# A nanobody at the aromatic loops of a Vibrionales glycosidase

A tryptophan in a surface loop formed the centre of the binding site on this Vibrionales glycosidase. Flanked by a leucine and a phenylalanine, it offered a 120-residue nanobody (VHH) both a broad ring to pack against and partners for hydrogen bonds.

Target sequence: MNMLKTSLAAALLVALAGCQSTAEPKGAAEPIVNLSQDEVVAFMAACDNPDSTAKGPISKPLFVVGTFADSDWKHVPQRKYTYKGNNFYQVVTQEKAGSSKMQYATELWFPQFTAKGNRMNVGELTPLTFGGYGTDTEVDIKEDGKYVWSLQFEGKGKPLHVMVNKCQ

Starting nanobody: QVQLVESGGGLVQAGGSLRLSCAASGSTSGMLSMGWYRQAPGKQRELVAAIFIDGSIIYGDFVKGRFTISRGNAKNTVYLQMNSLSVEDTAVYYCAAKIQPPGSRPEQYWGQGTQVTVSS

All structures and binding effects described here were predicted by computation, and none was measured. Residues are numbered sequentially along each chain, without an antibody numbering scheme.

In the starting design, the nanobody's CDR3 surrounded that tryptophan, Trp109, while CDR2 covered the target's Leu108 and Phe110. Leu32 of CDR1 lay against both Leu108 and Trp109. Each variant was made from the working design, the best sequence up to that point, and compared with it.

## CDR3 against Trp109

The Pro106Ile mutation replaced a CDR3 proline that rested on the target's Trp109. Predicted binding was weaker, and the variant could not be placed reliably on the target. Proline restricts the backbone, so it may have held the loop in a shape that isoleucine, although hydrophobic, could not maintain.

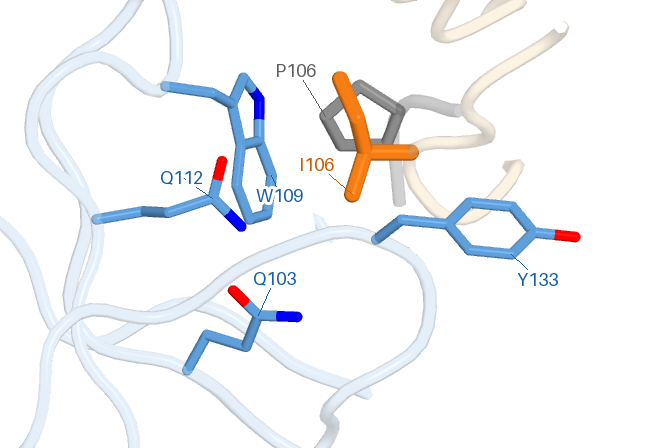
Pro106Ile beside target Trp109, Gln112 and Tyr133, with the old side chain in gray, the new one in orange and target residues in blue. Throughout, dashed lines are the polar contacts of just the one model drawn; some don't hold up in repeat predictions, and the text doesn't count them.

## CDR2 over Leu108 and Phe110

Asp54 of CDR2, which lay against the target's Leu108, was changed to threonine. Asp54Thr came out behind in the prediction and gave no dependable binding geometry. Threonine is similar in size but neutral and branched, so either the charge or the shape of aspartate may have mattered.

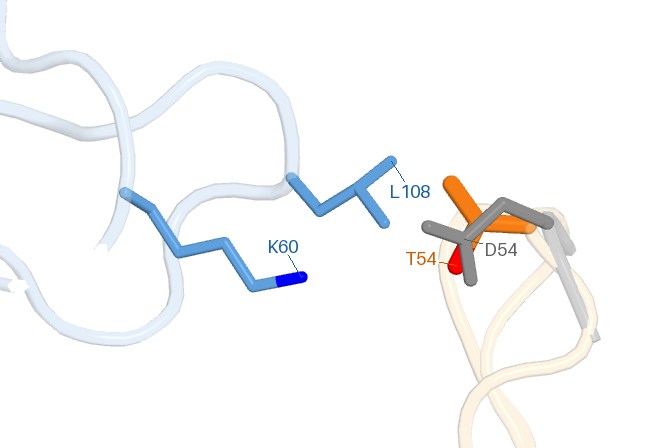
Asp54Thr laid onto the working design's pose, near target Lys60 and Leu108.

Phe52Lys put a flexible, charged side chain in place of a CDR2 ring that touched both Leu108 and Phe110 of the target. This variant was predicted to bind worse. Its contacts were uncertain, but lysine would be expected to cover these nonpolar residues poorly and to pay a penalty for burying its charge.

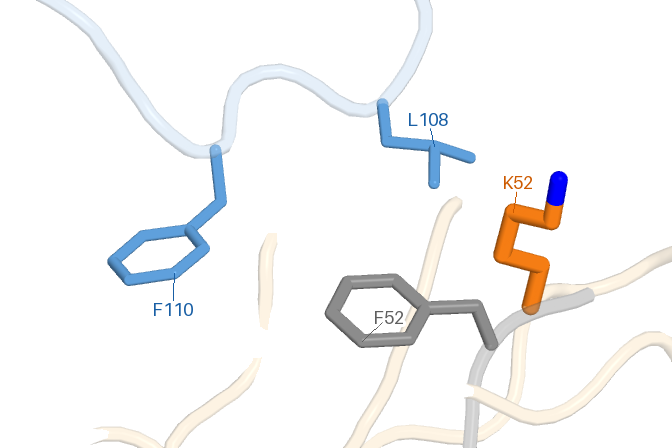
Phe52Lys with target Leu108 and Phe110.

Asp54Lys reversed the charge of the nanobody residue next to the target's Leu108. Predicted binding was far weaker, and no well-defined complex emerged. The target's Lys60 lay nearby, making repulsion plausible, although the aspartate had shown no salt bridge to it.

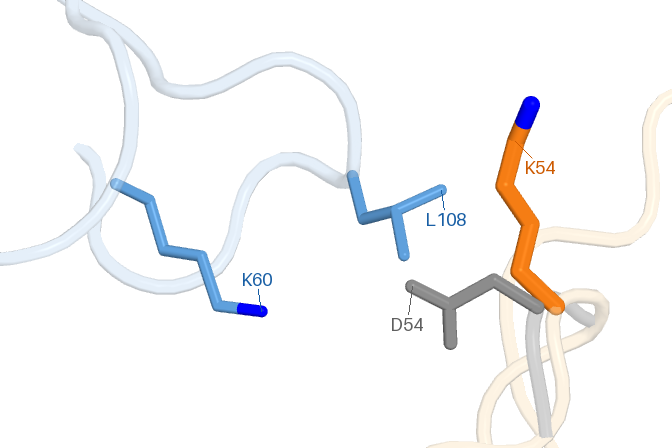
Asp54Lys superimposed on the working design's pose, with target Lys60 and Leu108.

Ile53Leu moved only a branch point in another CDR2 side chain that contacted the target's Leu108. The variant was predicted to bind worse, leaving no trustworthy contacts to explain why. Isoleucine branches next to the backbone and may have supported the local loop shape better.

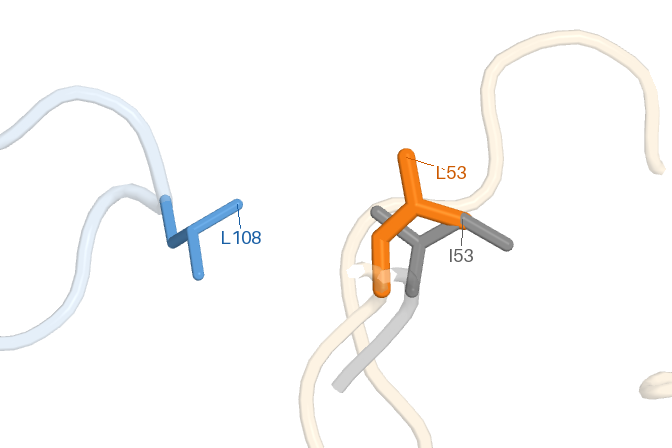
Ile53Leu next to target Leu108.

## The flanks at Trp73 and Leu108

In CDR3, Ser104Glu added length and negative charge to a residue that only grazed the target's Trp73. It came out behind in the prediction, with its position on the target unresolved. So light an original contact did not explain the loss.

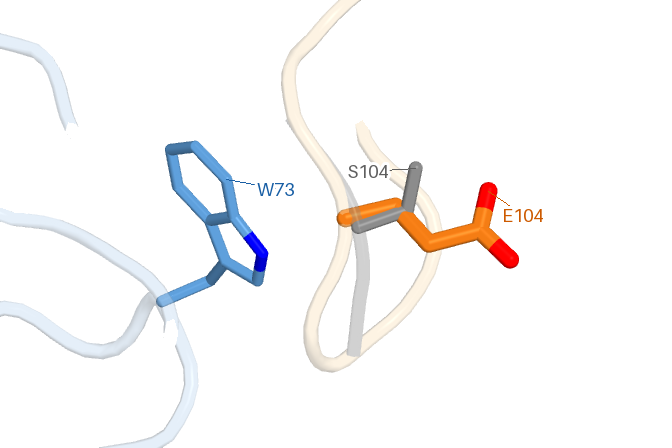
Ser104Glu laid onto the working design's pose, beside target Trp73.

Asp54Tyr placed a large aromatic ring where the CDR2 aspartate had met the target's Leu108. The variant was predicted to bind much worse and had no reliable pose. Tyrosine can pack well with leucine, but here it may have lacked room or failed to replace a polar role of the aspartate. The starting sequence remained the working design.

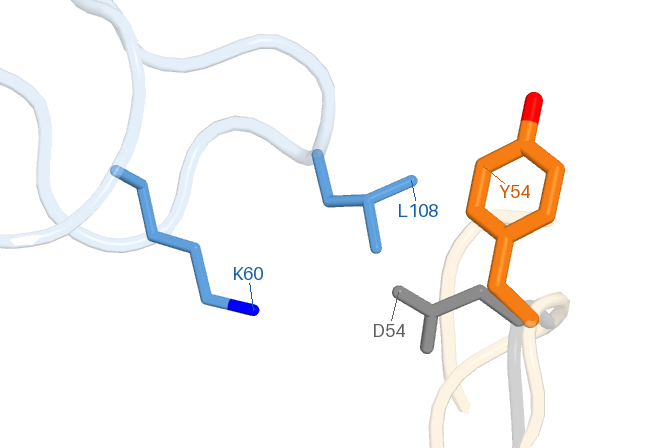
Asp54Tyr overlaid on the working design's pose, with target Lys60 and Leu108.

## The base of CDR3 near Tyr133

The nanobody's Glu107 had no persistent contact with the target, and Glu107Arg reversed its charge. Predicted binding was stronger, and this variant became the working design. The arginine only brushed the target's Tyr133. Since the site included acidic residues such as Asp72 and Asp136, a more suitable local charge may have contributed more than that contact did.

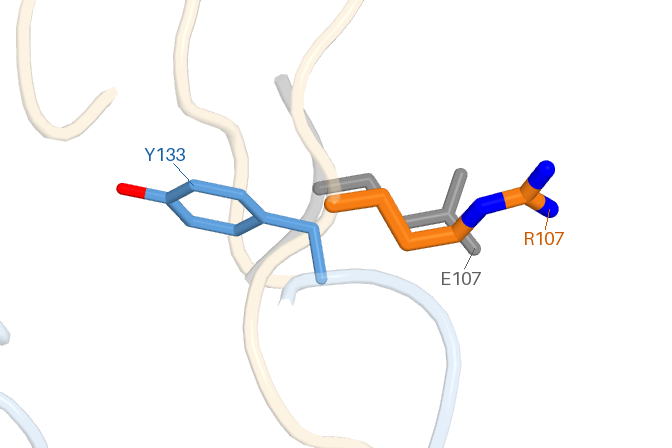
Glu107Arg with target Tyr133.

With Arg107 in place, Lys98Ile removed the CDR3 amine that hydrogen bonded to the backbone of the target's Trp109. The variant came out behind in the prediction. Isoleucine packed against the target's Tyr133 instead, but this nonpolar contact apparently did not repay the loss of the hydrogen bond and positive charge.

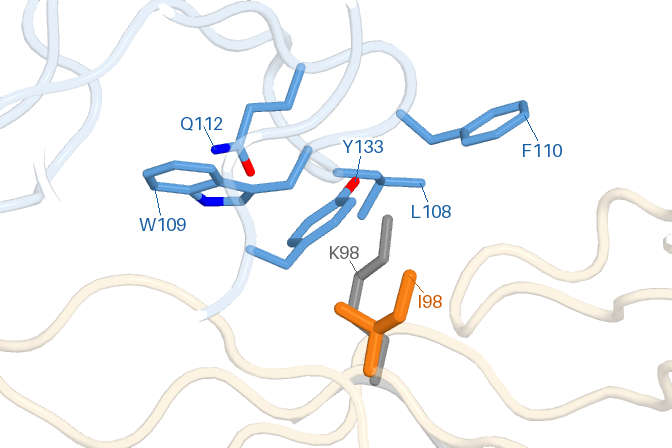
Lys98Ile among target Leu108, Trp109, Phe110, Gln112 and Tyr133.

Arg107Thr exchanged the arginine at the edge of the target's Tyr133 for a short, neutral residue. It was predicted to bind worse. Threonine made no lasting contact, and the nanobody shifted on the target. This suggested that arginine contributed something beyond the removal of glutamate.

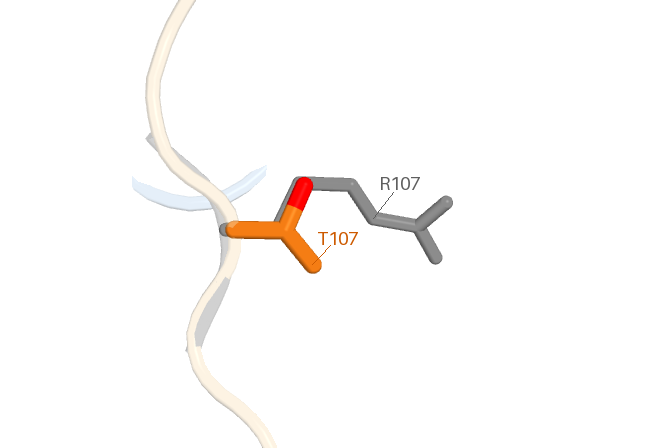
Arg107Thr, with the earlier nanobody laid onto the new pose and no target residue close enough to be drawn.

Arg107Lys replaced the same lightly touching arginine while keeping its charge. Predicted binding was about the same, and the working design retained Arg107. Lysine had no consistent contact with the target, so positive charge, more than packing on Tyr133, best accounted for the results at this position.

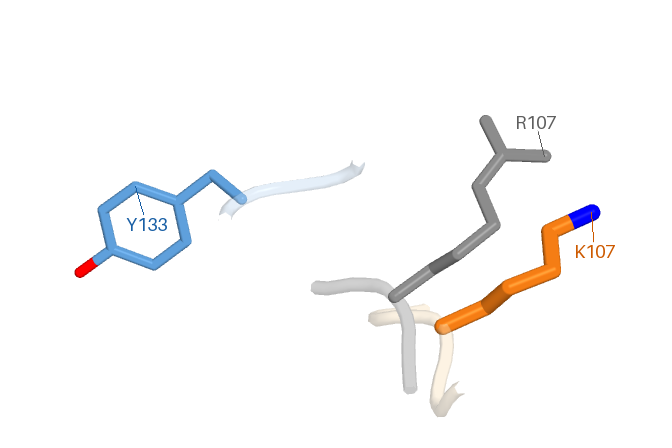
Arg107Lys near target Tyr133.

## Loop positions facing Leu108 and Trp73

Asp54Ala trimmed the CDR2 side chain against the target's Leu108 to a methyl group. The variant came out far behind in the prediction and could not be positioned with confidence. Crowding could hardly explain a loss with alanine. Taken with threonine, lysine and tyrosine, the result pointed to the carboxylate itself, which may have stabilized the CDR2 turn or complemented the target's Lys60 at a distance.

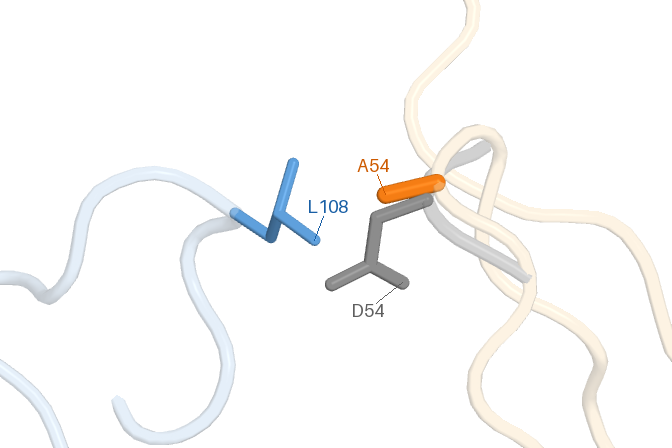
Asp54Ala laid onto the working design's pose, beside target Leu108.

Ser104Arg introduced a long, positive side chain where the CDR3 serine skimmed the target's Trp73. Predicted binding was weaker. Arginine touched Trp73 just as lightly, and the binding pose moved. With both glutamate and arginine disfavored so far, small size seemed more useful than either charge in this version of the loop.

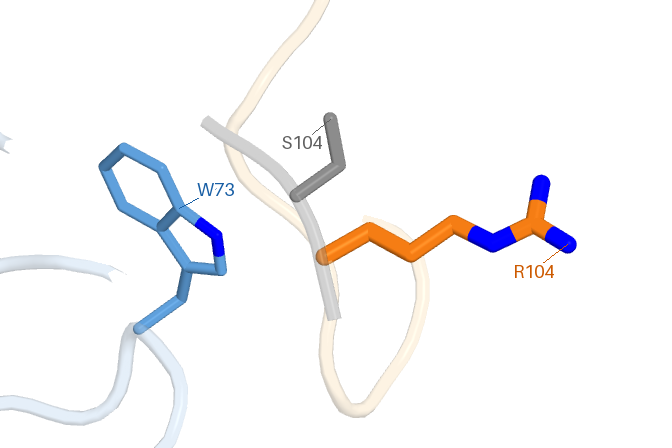
Ser104Arg with target Trp73.

## CDR3 between Trp73 and Trp109

The nanobody's Gln100 packed against the target's Trp109, hydrogen bonded to it, and also bonded to the backbone of Trp73. Gln100Leu substituted a nonpolar side chain of similar size. The variant was predicted to bind far worse, and its arrangement on the target was uncertain. Leucine's side chain cannot form hydrogen bonds, so the likely cost was the polar bridge between the tryptophans.

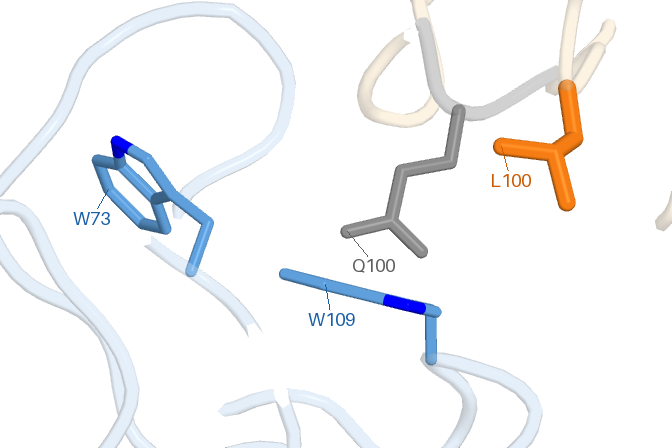
Gln100Leu with target Trp73 and Trp109.

Gln100Val replaced the same bridging glutamine with a shorter, branched residue. Predicted binding was again much weaker, with no credible pose. The large losses with two different hydrophobic shapes supported the inference that these aromatic surroundings called for the amide's hydrogen bonds.

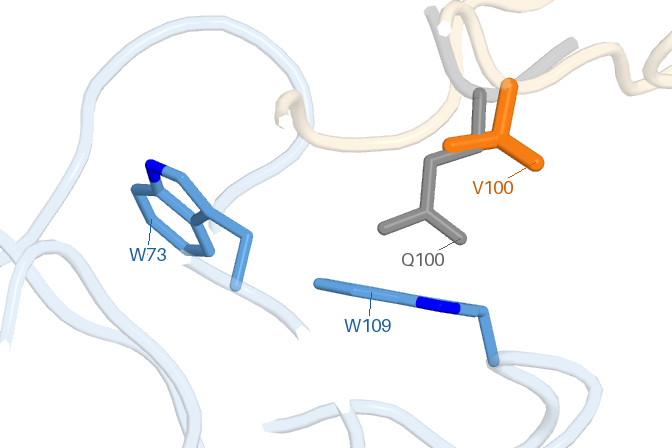
Gln100Val with target Trp73 and Trp109.

Arg105 of CDR3 lay against the target's Trp73, Trp109 and Asp136, forming a salt bridge with Asp136 and a hydrogen bond to the backbone of Gly134. Arg105Val exchanged it for a compact hydrophobic residue. The variant came out ahead in the prediction and became the working design. Valine lost the polar interactions, kept contact with both tryptophans and also packed on the target's Tyr133. Arginine's bonds may not have offset the cost of confining a long, charged chain among these rings.

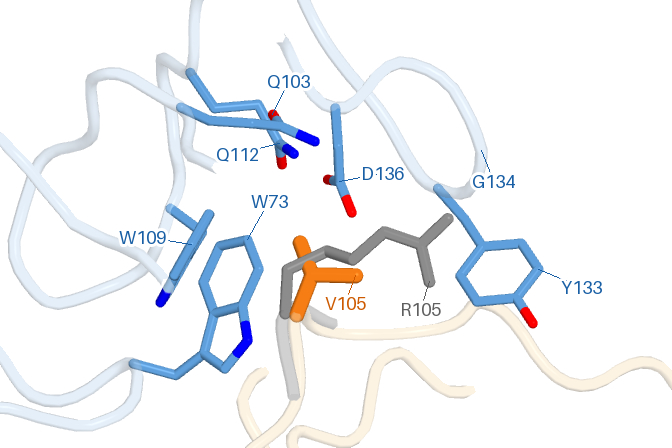
Arg105Val among target Trp73, Trp109, Tyr133, Gly134 and Asp136.

Val105Ser then put a small polar residue where valine had touched the target's Trp73, Trp109 and Tyr133. This variant was predicted to bind better and was carried forward. Serine gave up Tyr133 but stayed against both tryptophans and hydrogen bonded to Asp136. The backbone of the nanobody's Gly103 also gained a hydrogen bond to Trp73. The smaller side chain probably let the loop settle while giving Asp136 a partner without arginine's bulk.

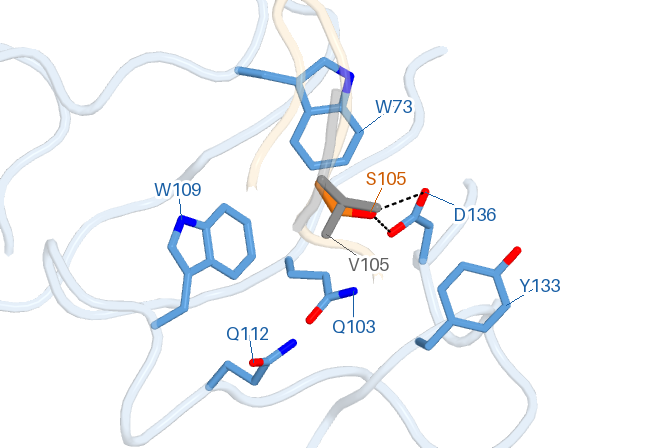
Val105Ser among target Trp73, Trp109, Tyr133 and Asp136.

Ser104Glu was tested again, now alongside Ser105 and Arg107, with the original serine still in glancing contact with the target's Trp73. The prediction was essentially unchanged, and Ser104 was kept. Glutamate likewise only grazed Trp73. Its earlier cost thus seemed to depend on the surrounding loop, although the influences of positions 105 and 107 could not be separated.

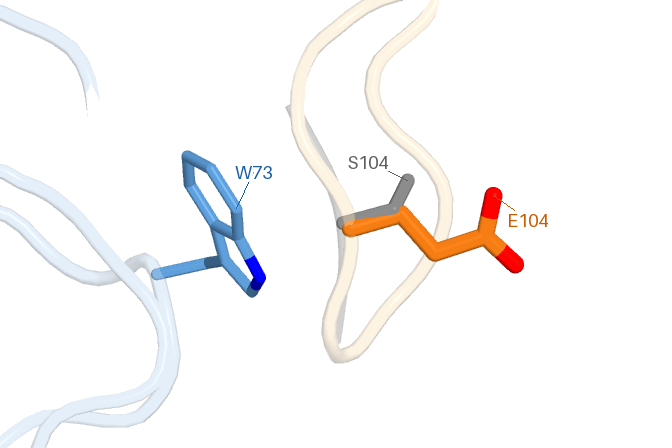
Ser104Glu next to target Trp73.

## The interface as a whole

The best design carried Glu107Arg and Arg105Ser, the latter reached by way of valine. It was predicted to bind far better than the starting nanobody, and its interface was modelled with confidence.

Final nanobody: QVQLVESGGGLVQAGGSLRLSCAASGSTSGMLSMGWYRQAPGKQRELVAAIFIDGSIIYGDFVKGRFTISRGNAKNTVYLQMNSLSVEDTAVYYCAAKIQPPGSSPRQYWGQGTQVTVSS

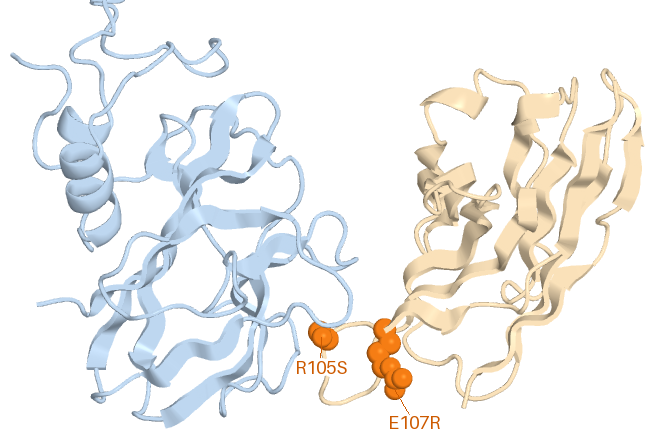
The whole final complex, with the target in pale blue, the nanobody in pale orange and side chains that differ from the start as orange spheres.

The predictions favored a binder that covered the target's Leu108 and Phe110 with hydrophobic side chains, supplied here by Leu32, Phe52 and Ile58. Of these, only Phe52 was varied, and lysine was a poor substitute. Nearby, the nanobody's position 54 favored aspartate over every replacement tried. Position 53 favored isoleucine over leucine, although it was not among the final contacts.

Around the target's Trp73 and Trp109, the predictions favored well-placed polar groups in CDR3. Gln100 linked the tryptophans, Lys98 bonded to the Trp109 backbone and to Gln112, and a small Ser105 reached Asp136. Pro106 added packing on Trp109, and the Gly103 backbone bonded to Trp73. Position 107 favored a positive residue, with arginine resting on the target's Tyr133 in the final model, while position 104 gained nothing from a larger, charged side chain. The choices to avoid, by these predictions, were a bulky arginine at 105, isoleucine at 98 or 106 and, above all, a nonpolar residue at 100 or the loss of aspartate at 54.